Tuning a nanobody against an ASCH/PUA domain protein

The target is an ASCH/PUA domain-containing protein from Bacilli, and the sequence used here may be a single domain of it. The binding site combines a helix bearing acidic side chains with a neighboring strand and the loop that leads into it.

Target sequence: MNQRVQFVTLLPIKERYTVTHDLKILPKYFDAVCDGWKPFEVRKNDRNYQVGDLLNLNEWTPDRGYMGGSVTRKVSYVLSNPDYVKEGFVILGLCHPEA

Starting nanobody (VHH): AVQLQASGGGFVQPGGSLRLSCAASGFDVGEYNMGWFRQAPGKEREFVSAILPGSNITYYADSVKGRFTISRDNSKNTVYLQMNSLRAEDTATYYCARSETDERRGVLYISAYDVWGQGTQVTVSS

The two are predicted to dock like this:
């Protein structure tokens, strides 16, 4: 299934503020994101993620809850093509927030 | 000489806010783990928050998460602790410190810190 290409009537950029999403992340993946080995996140597509949004990835486990660690990344790409991504999910490319 | 100077403490009512500053000399705060600890009378010094170099990685004690924010301004060589929604139990002497640990979660432990500032008193009372 191919992506449709269309002219997009852009919403006024001034009227959409950067959204910050607070997400749980397991310690293994937290470390991988922090080290640069995992520059992406696979998430349920339930938050209307947009390029430019911020993710606060909060270190968490089922048995200990939040562990106190947090890392911020920016969404650089949103991959939702159903040929490659299961329905209901999205793959988010990550980059560092502005330096 | 490597030094840290904490300031910004004071008296505040419950629900109030304070911003602590930790000015560094002799090293760049952007290159080290920087942490805040606190000690109430008769209690052990406890971890509050830390910020790690170059990556926007932070740690918070459960008791302060959502209320306190650690930040860094490299141009002023200073680390900040913004404390909002203060409670009586936040009353303590607050200390900033520097650590060279290469283990991220090492920043939670007092033993990982090699340079300490003098404390600044925060008192939260009606």
């Amino acid at each position: 299934m191919n992506q449709r290409v269309q002219f997009v009537t852009l919403l006024p950029i001034k009227e959409r503020y950067t959204v910050t999403h607070d997400l749980k992340i397991l310690p293994k993946y937290f470390d991988a994101v922090c080290d640069g080995w995992k520059p992406f996140e696979v998430r349920k597509n339930d938050r209307n993620y947009q390029v430019g949004d911020l993710l606060n990835l909060n270190e968490w486990t089922p048995d200990r809850g939040y562990m106190g660690g947090s890392v911020t990344r920016k969404v650089s790409y949103v991959l939702s093509n159903p040929d490659y991504v299961k329905e209901g999910f999205v793959i988010l490319g990550l980059c560092h927030p502005e330096a | 000489a490597v030094q840290l100077q904490a300031s910004g403490g004071g008296f505040v009512q419950p629900g109030g806010s304070l911003r602590l500053s930790c000015a560094a000399s002799g090293f760049d705060v952007g290159e080290y783990n920087m942490g805040w600890f606190r000690q109430a009378p008769g209690k052990e010094r406890e971890f509050v928050s830390a910020i790690l170099p170059g990556s926007n990685i932070t740690y918070y004690a459960d008791s302060v998460k959502g209320r306190f924010t650690i930040s860094r301004d490299n141009s002023k060589n200073t680390v900040y602790l913004q404390m909002n929604s203060l409670r009586a139990e936040d009353t303590a002497t607050y200390y900033c410190a520097r650590s060279e640990t290469d283990e991220r979660r090492g920043v939670l432990y007092i033993s990982a810190y090699d340079v300490w500032g003098q404390g600044t008193q925060v008192t939260v009372s009606s």

Residues are numbered sequentially along each chain, without an antibody numbering scheme. All structures and changes in binding are computed predictions, and none has been checked by experiment.

In the starting model, the binder's CDR2 runs along the target strand. Binder S55, T58 and framework Y60 make backbone hydrogen bonds to target R73, S70 and G68, respectively, while I57 and Y59 provide packing. From CDR3, R104 and R105 reach toward the helix. Each variant is built on and compared with the parent sequence, meaning the best design so far.

For binding to the target, Y59S is predicted to be detrimental. This CDR2 tyrosine lies against target G68 and G69, and with serine the model finds no reliable binding arrangement. Glycines leave the backbone exposed, a surface that a flat ring probably covers much better than a small side chain.

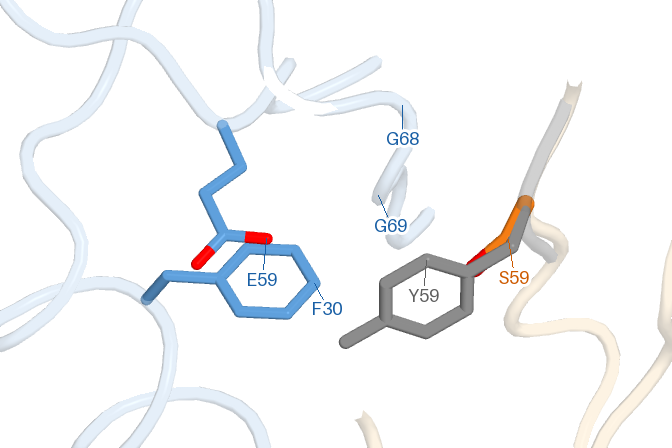
Y59S is overlaid on the parent's pose, with the old side chain in gray, the new one in orange, and target F30, E59, G68 and G69 in blue. Only one of the repeated predictions is pictured each time, with dashes for its possible hydrogen bonds; the text counts only contacts that most of the models share.

In the R104N variant, predicted recognition of the target is poorer. In CDR3, R104 forms salt bridges with target D31 and D35 and rests against C34. The variant cannot be placed with confidence, plausibly because asparagine has neither the charge nor the reach to pair with those acids.

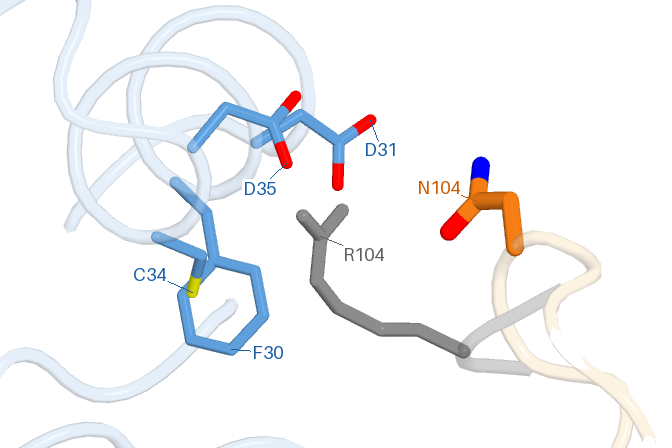
R104N is overlaid on the parent's pose beside target F30, D31, C34 and D35.

The E31D/N56D variant, set against the parent sequence, is predicted to be a roughly equivalent binder. Position 31 in CDR1 has no lasting target contact with either acid. In CDR2, N56 only grazes target S70, V71, T72 and P97, whereas D56 forms a salt bridge with target R73. An exposed charge pair may barely repay the cost of shedding water. Neither mutation is kept.

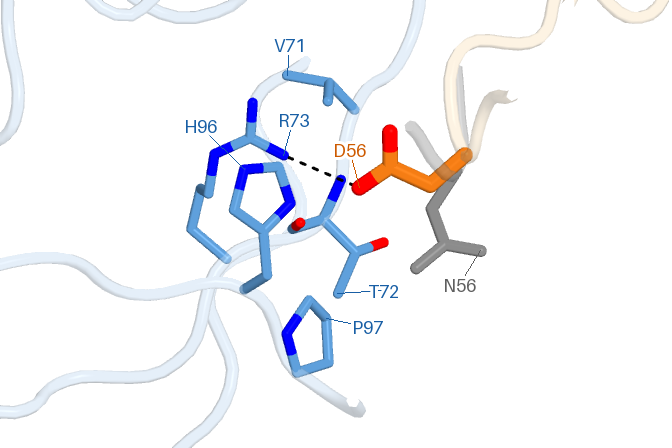
N56D is shown with target V71, T72, R73, H96 and P97.

N56P/R105G is expected to harm binding. Binder R105 normally forms salt bridges with target D31 and E59, which glycine cannot supply, and proline removes a backbone NH from CDR2. No dependable complex emerges, and either mutation could be responsible.

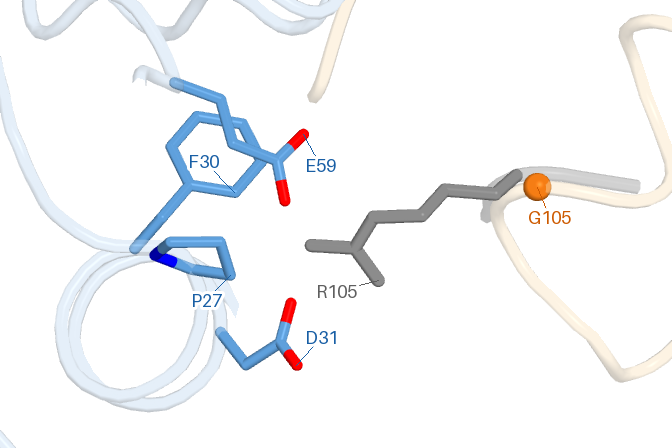
R105G is shown with target P27, F30, D31 and E59.

With G30L/N56D, modelled recognition stays about the same. Position 30 in CDR1 makes no steady contact before or after. Binder D56 again pairs with target R73, and again the variant gains nothing overall, so the parent sequence stands.

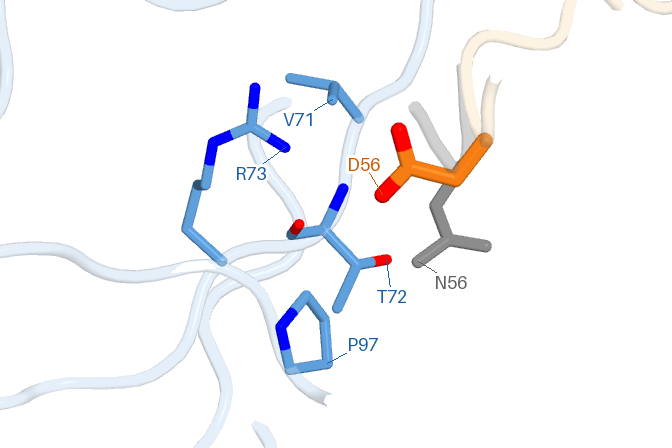
N56D appears beside target V71, T72, R73 and P97.

The Y59Q/R104F variant is a weaker predicted binder than the parent sequence. It gives up both the ring over the target's glycines and the charge facing target D31 and D35, and its placement is uncertain. Phenylalanine offers bulk but cannot form a salt bridge.

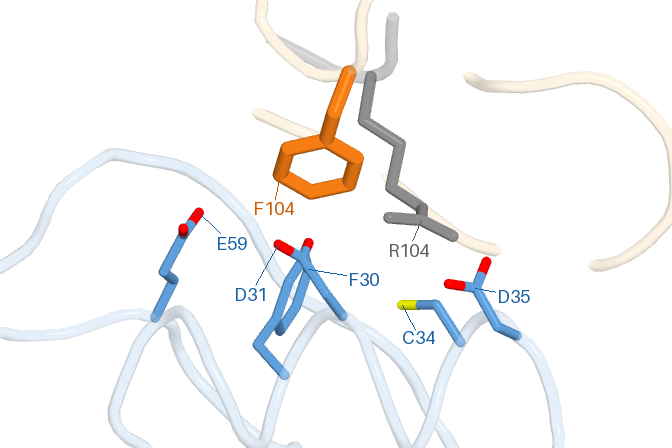
R104F is laid onto the parent's pose near target D31, C34 and D35.

For binding, T58Y/R105W is computed to be unfavorable. Binder T58 bonds to target S70 through its backbone, which tyrosine could do as well, but tryptophan cannot replace the charge of R105. That makes R105W the likelier cause, although there is no trustworthy structure to check.

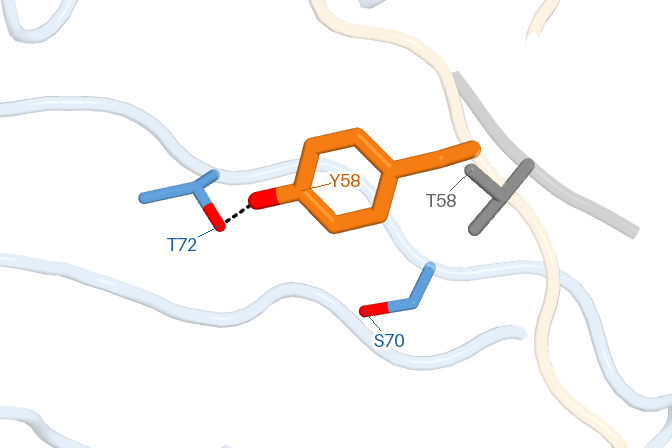
T58Y is shown with target S70 and T72.

In the Y59L/R105W variant, recognition is predicted to decline. Leucine lacks the flat face that covers target G68 and G69, and tryptophan brings a neutral ring to target D31 and E59. The model settles on no clear arrangement, and the two effects cannot be separated.

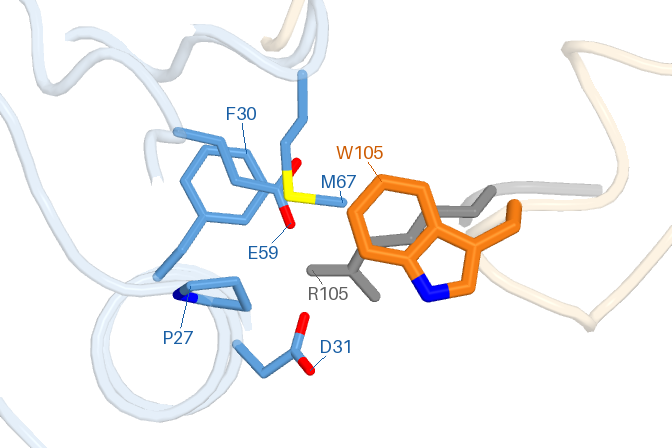
R105W is laid onto the parent's pose near target F30, D31, E59 and M67.

The R105H variant is modelled as a weaker binder than the parent sequence. Its bound position is unresolved, but this time the loss belongs to one mutation. Histidine is shorter than arginine and mostly uncharged at neutral pH, so it probably cannot bridge target D31 and E59.

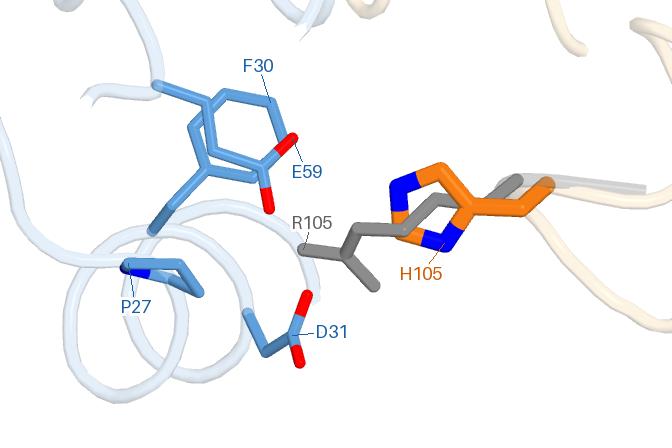
R105H is shown with target P27, F30, D31 and E59.

Y59H is predicted to be detrimental to binding. Histidine keeps a flat ring, yet yields no convincing complex. The patch at target G68 and G69 seems to prefer the larger, less polar ring of tyrosine.

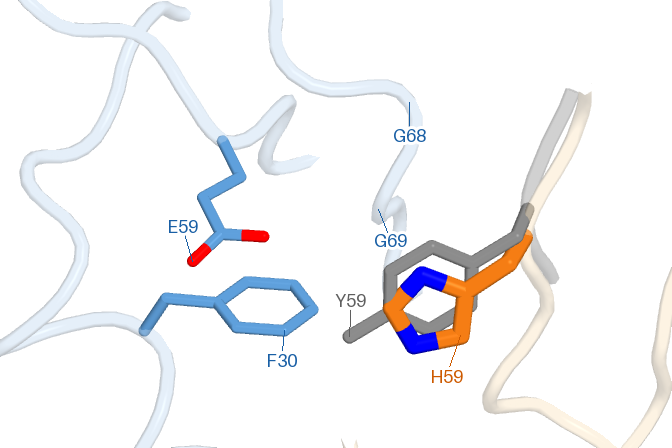
Y59H is overlaid on the parent's pose with target F30, E59, G68 and G69.

With S55D/R104L, computed recognition is poorer. In the parent, binder S55 reaches target R73 through a backbone hydrogen bond, which aspartate need not disturb. Leucine, however, cannot keep the salt bridges from R104 to target D31 and D35. That is a plausible cause, though the variant's own contacts are unknown.

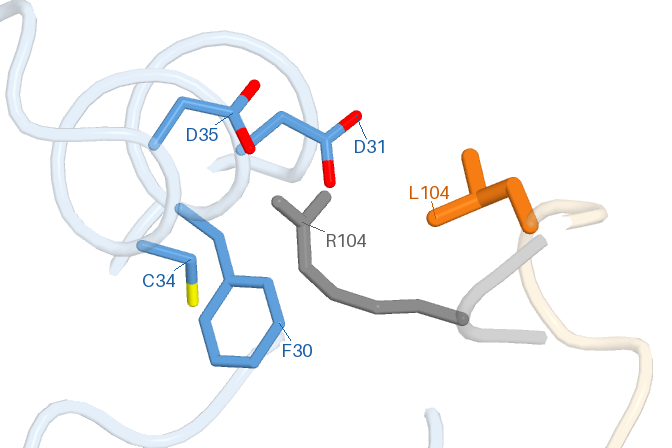
R104L is overlaid on the parent's pose with target F30, D31, C34 and D35.

The Y59Q variant is expected to bind more weakly than the parent sequence. Glutamine, now tested without R104F, also leaves the binder without a well-defined position. Like the serine and histidine results, this suggests that target G68 and G69 are best covered by a broad ring.

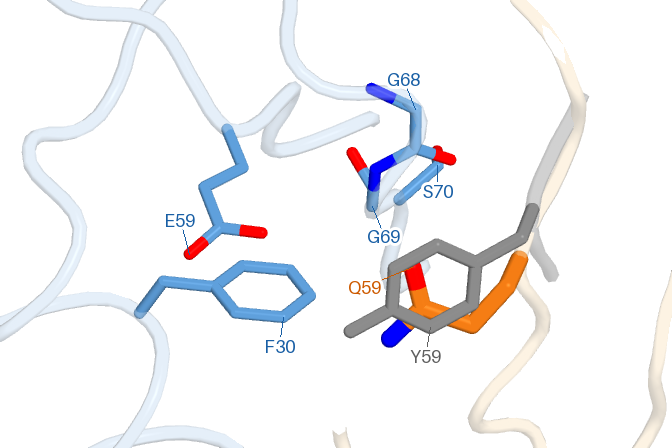
Y59Q is laid onto the parent's pose near target F30, G68, G69 and S70.

For binding to the target, N56S/I57V is predicted to be beneficial. Where binder N56 only brushes the strand, S56 makes a backbone-to-backbone hydrogen bond with target T72 and a hydrogen bond to R73. Binder V57 sits against target C34 and V71, just as isoleucine does. The smaller side chains may let CDR2 lie closer to the strand, but neither can be credited alone. Both enter the parent sequence.

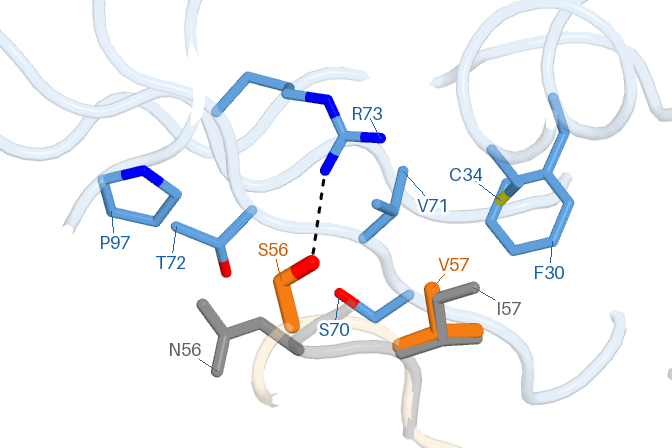
N56S and I57V are shown with target C34, V71, T72, R73 and P97.

In the R105V variant, predicted recognition is far poorer. A short, nonpolar valine offers nothing to replace the salt bridges with target D31 and E59, and no reliable complex is found. The improved CDR2 apparently cannot make up for losing this arginine.

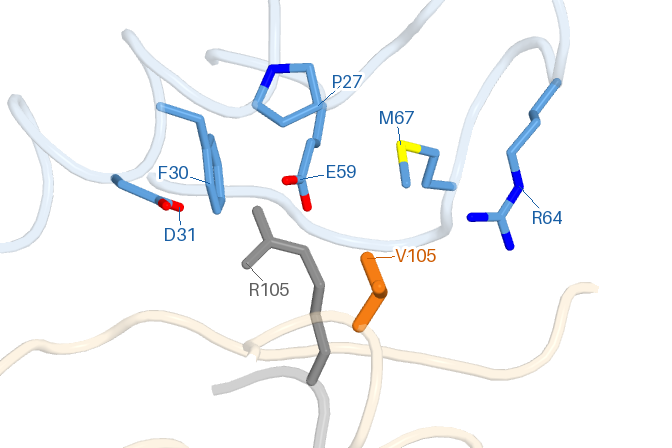
R105V is shown with target P27, F30, D31 and E59.

The T58Y variant, set against the parent sequence, is a stronger predicted binder. Y58 keeps the backbone pairing with target S70, and new contacts appear elsewhere: binder S56 settles against target P97, and framework K65 forms a hydrogen bond to target N58. Tyrosine may subtly change how the binder sits. The result also points to R105W as the problem in T58Y/R105W, although that variant has a different parent. T58Y is carried forward.

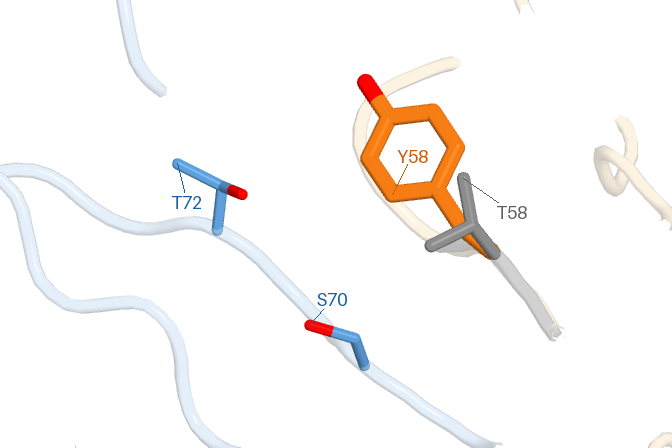
T58Y appears beside target S70 and T72.

V57M/R105V is computed to be highly detrimental to binding. Methionine puts a longer side chain where V57 meets target C34 and V71, while R105V again removes the charge facing target D31 and E59. The binding geometry is uncertain. Since R105V alone already causes a large predicted loss, this says little about methionine.

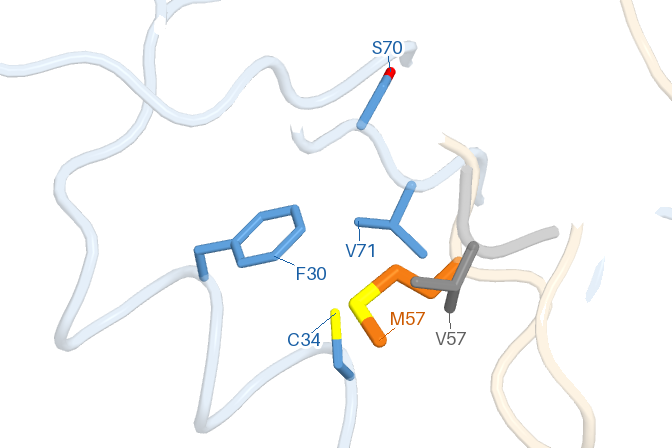
V57M is shown with target F30, C34, S70 and V71.

In the E103D/L108M variant, modelled recognition is far better. Both mutations are in CDR3, where position 103 has no stable target contact with either acid, and position 108 only skims target M67 with either side chain. The backbone hydrogen bond from binder S55 to target R73, present at the start but since lapsed, returns. These contacts do not explain so large a gain, though a change in loop shape might. Both mutations join the parent sequence.

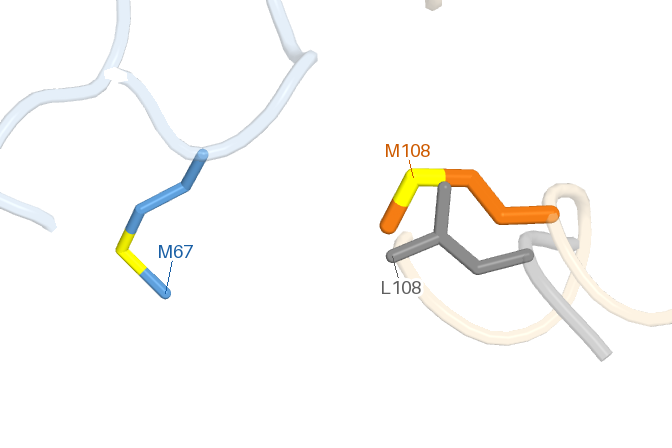
L108M is shown with target M67.

The G30L variant is predicted to bind more weakly than the parent sequence. Neither residue at this CDR1 position holds a target contact, so the interface offers no explanation. G30L/N56D is about neutral in the starting design, which suggests that the effect depends on the surrounding sequence.

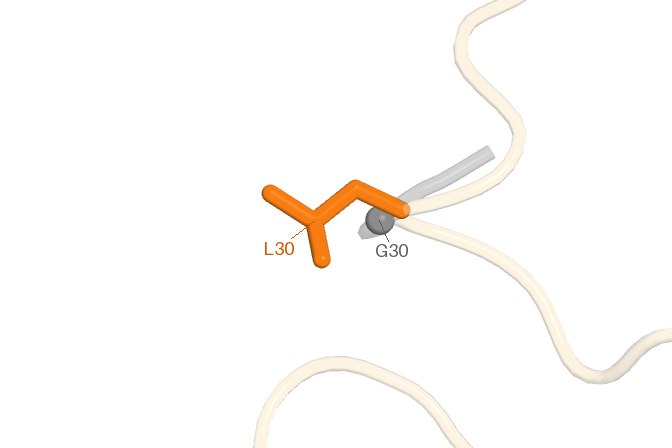
G30L is shown with no target residue close enough to draw.

For binding, G30L/E31D is expected to be detrimental. Neither CDR1 position steadily engages the target before or after, so the cause is again unclear. G30L could account for the loss on its own, and neither mutation is kept.

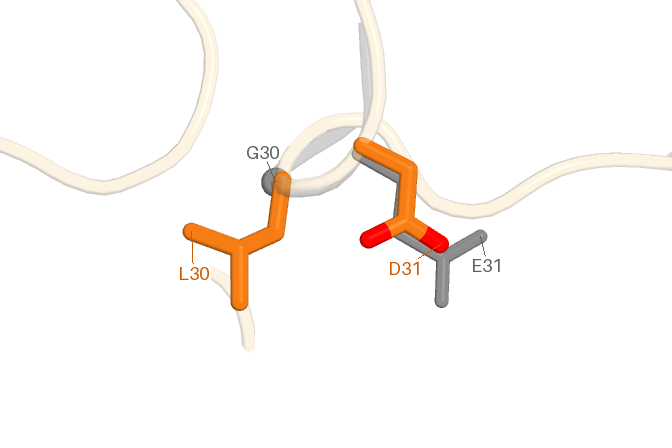
G30L and E31D are shown with no target residue close enough to draw.

The best design overall carries N56S/I57V/T58Y/E103D/L108M. It is predicted to bind far better than the starting nanobody, with moderate confidence in the modelled interface.

Final sequence: AVQLQASGGGFVQPGGSLRLSCAASGFDVGEYNMGWFRQAPGKEREFVSAILPGSSVYYYADSVKGRFTISRDNSKNTVYLQMNSLRAEDTATYYCARSETDDRRGVMYISAYDVWGQGTQVTVSS

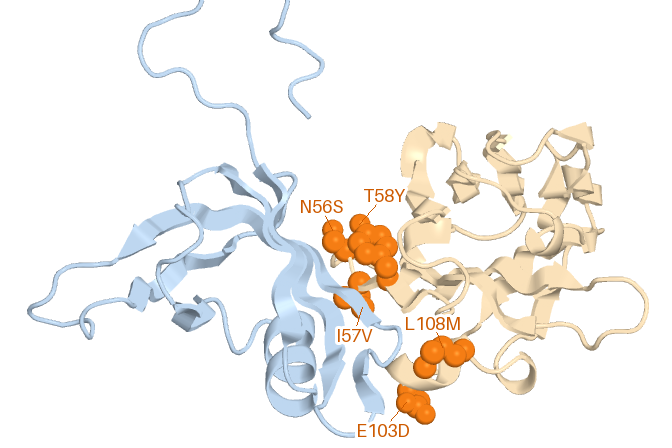
The final complex shows the target in pale blue and the binder in pale orange, with side chains that differ from the start as orange spheres.

The predictions favor a binder that meets the target's acids with long, positively charged side chains. Binder R104 pairs with target D31 and D35 while lying against C34, and binder R105 pairs with target D31 and E59. Every variant that replaces either arginine fares worse, so short or uncharged residues are best avoided there.

Along the strand, the predictions favor backbone hydrogen bonds from binder positions 55, 56, 58 and 60 to target R73, T72, S70 and G68, supported by binder K65 reaching target N58. The preferred CDR2 combines a small serine at 56 with a compact hydrophobic valine at 57, followed by tyrosines at 58 and 59. Y59 covers the target's glycines, and smaller or more polar replacements are disfavored. An added salt bridge from position 56 brings no evident benefit in the pairs tested.

Outside these main contacts, the predictions favor D103 together with M108 in CDR3, and glycine over leucine at binder position 30. Positions that hardly meet the target can still change predicted binding, so they are worth testing while the arginines and Y59 stay in place.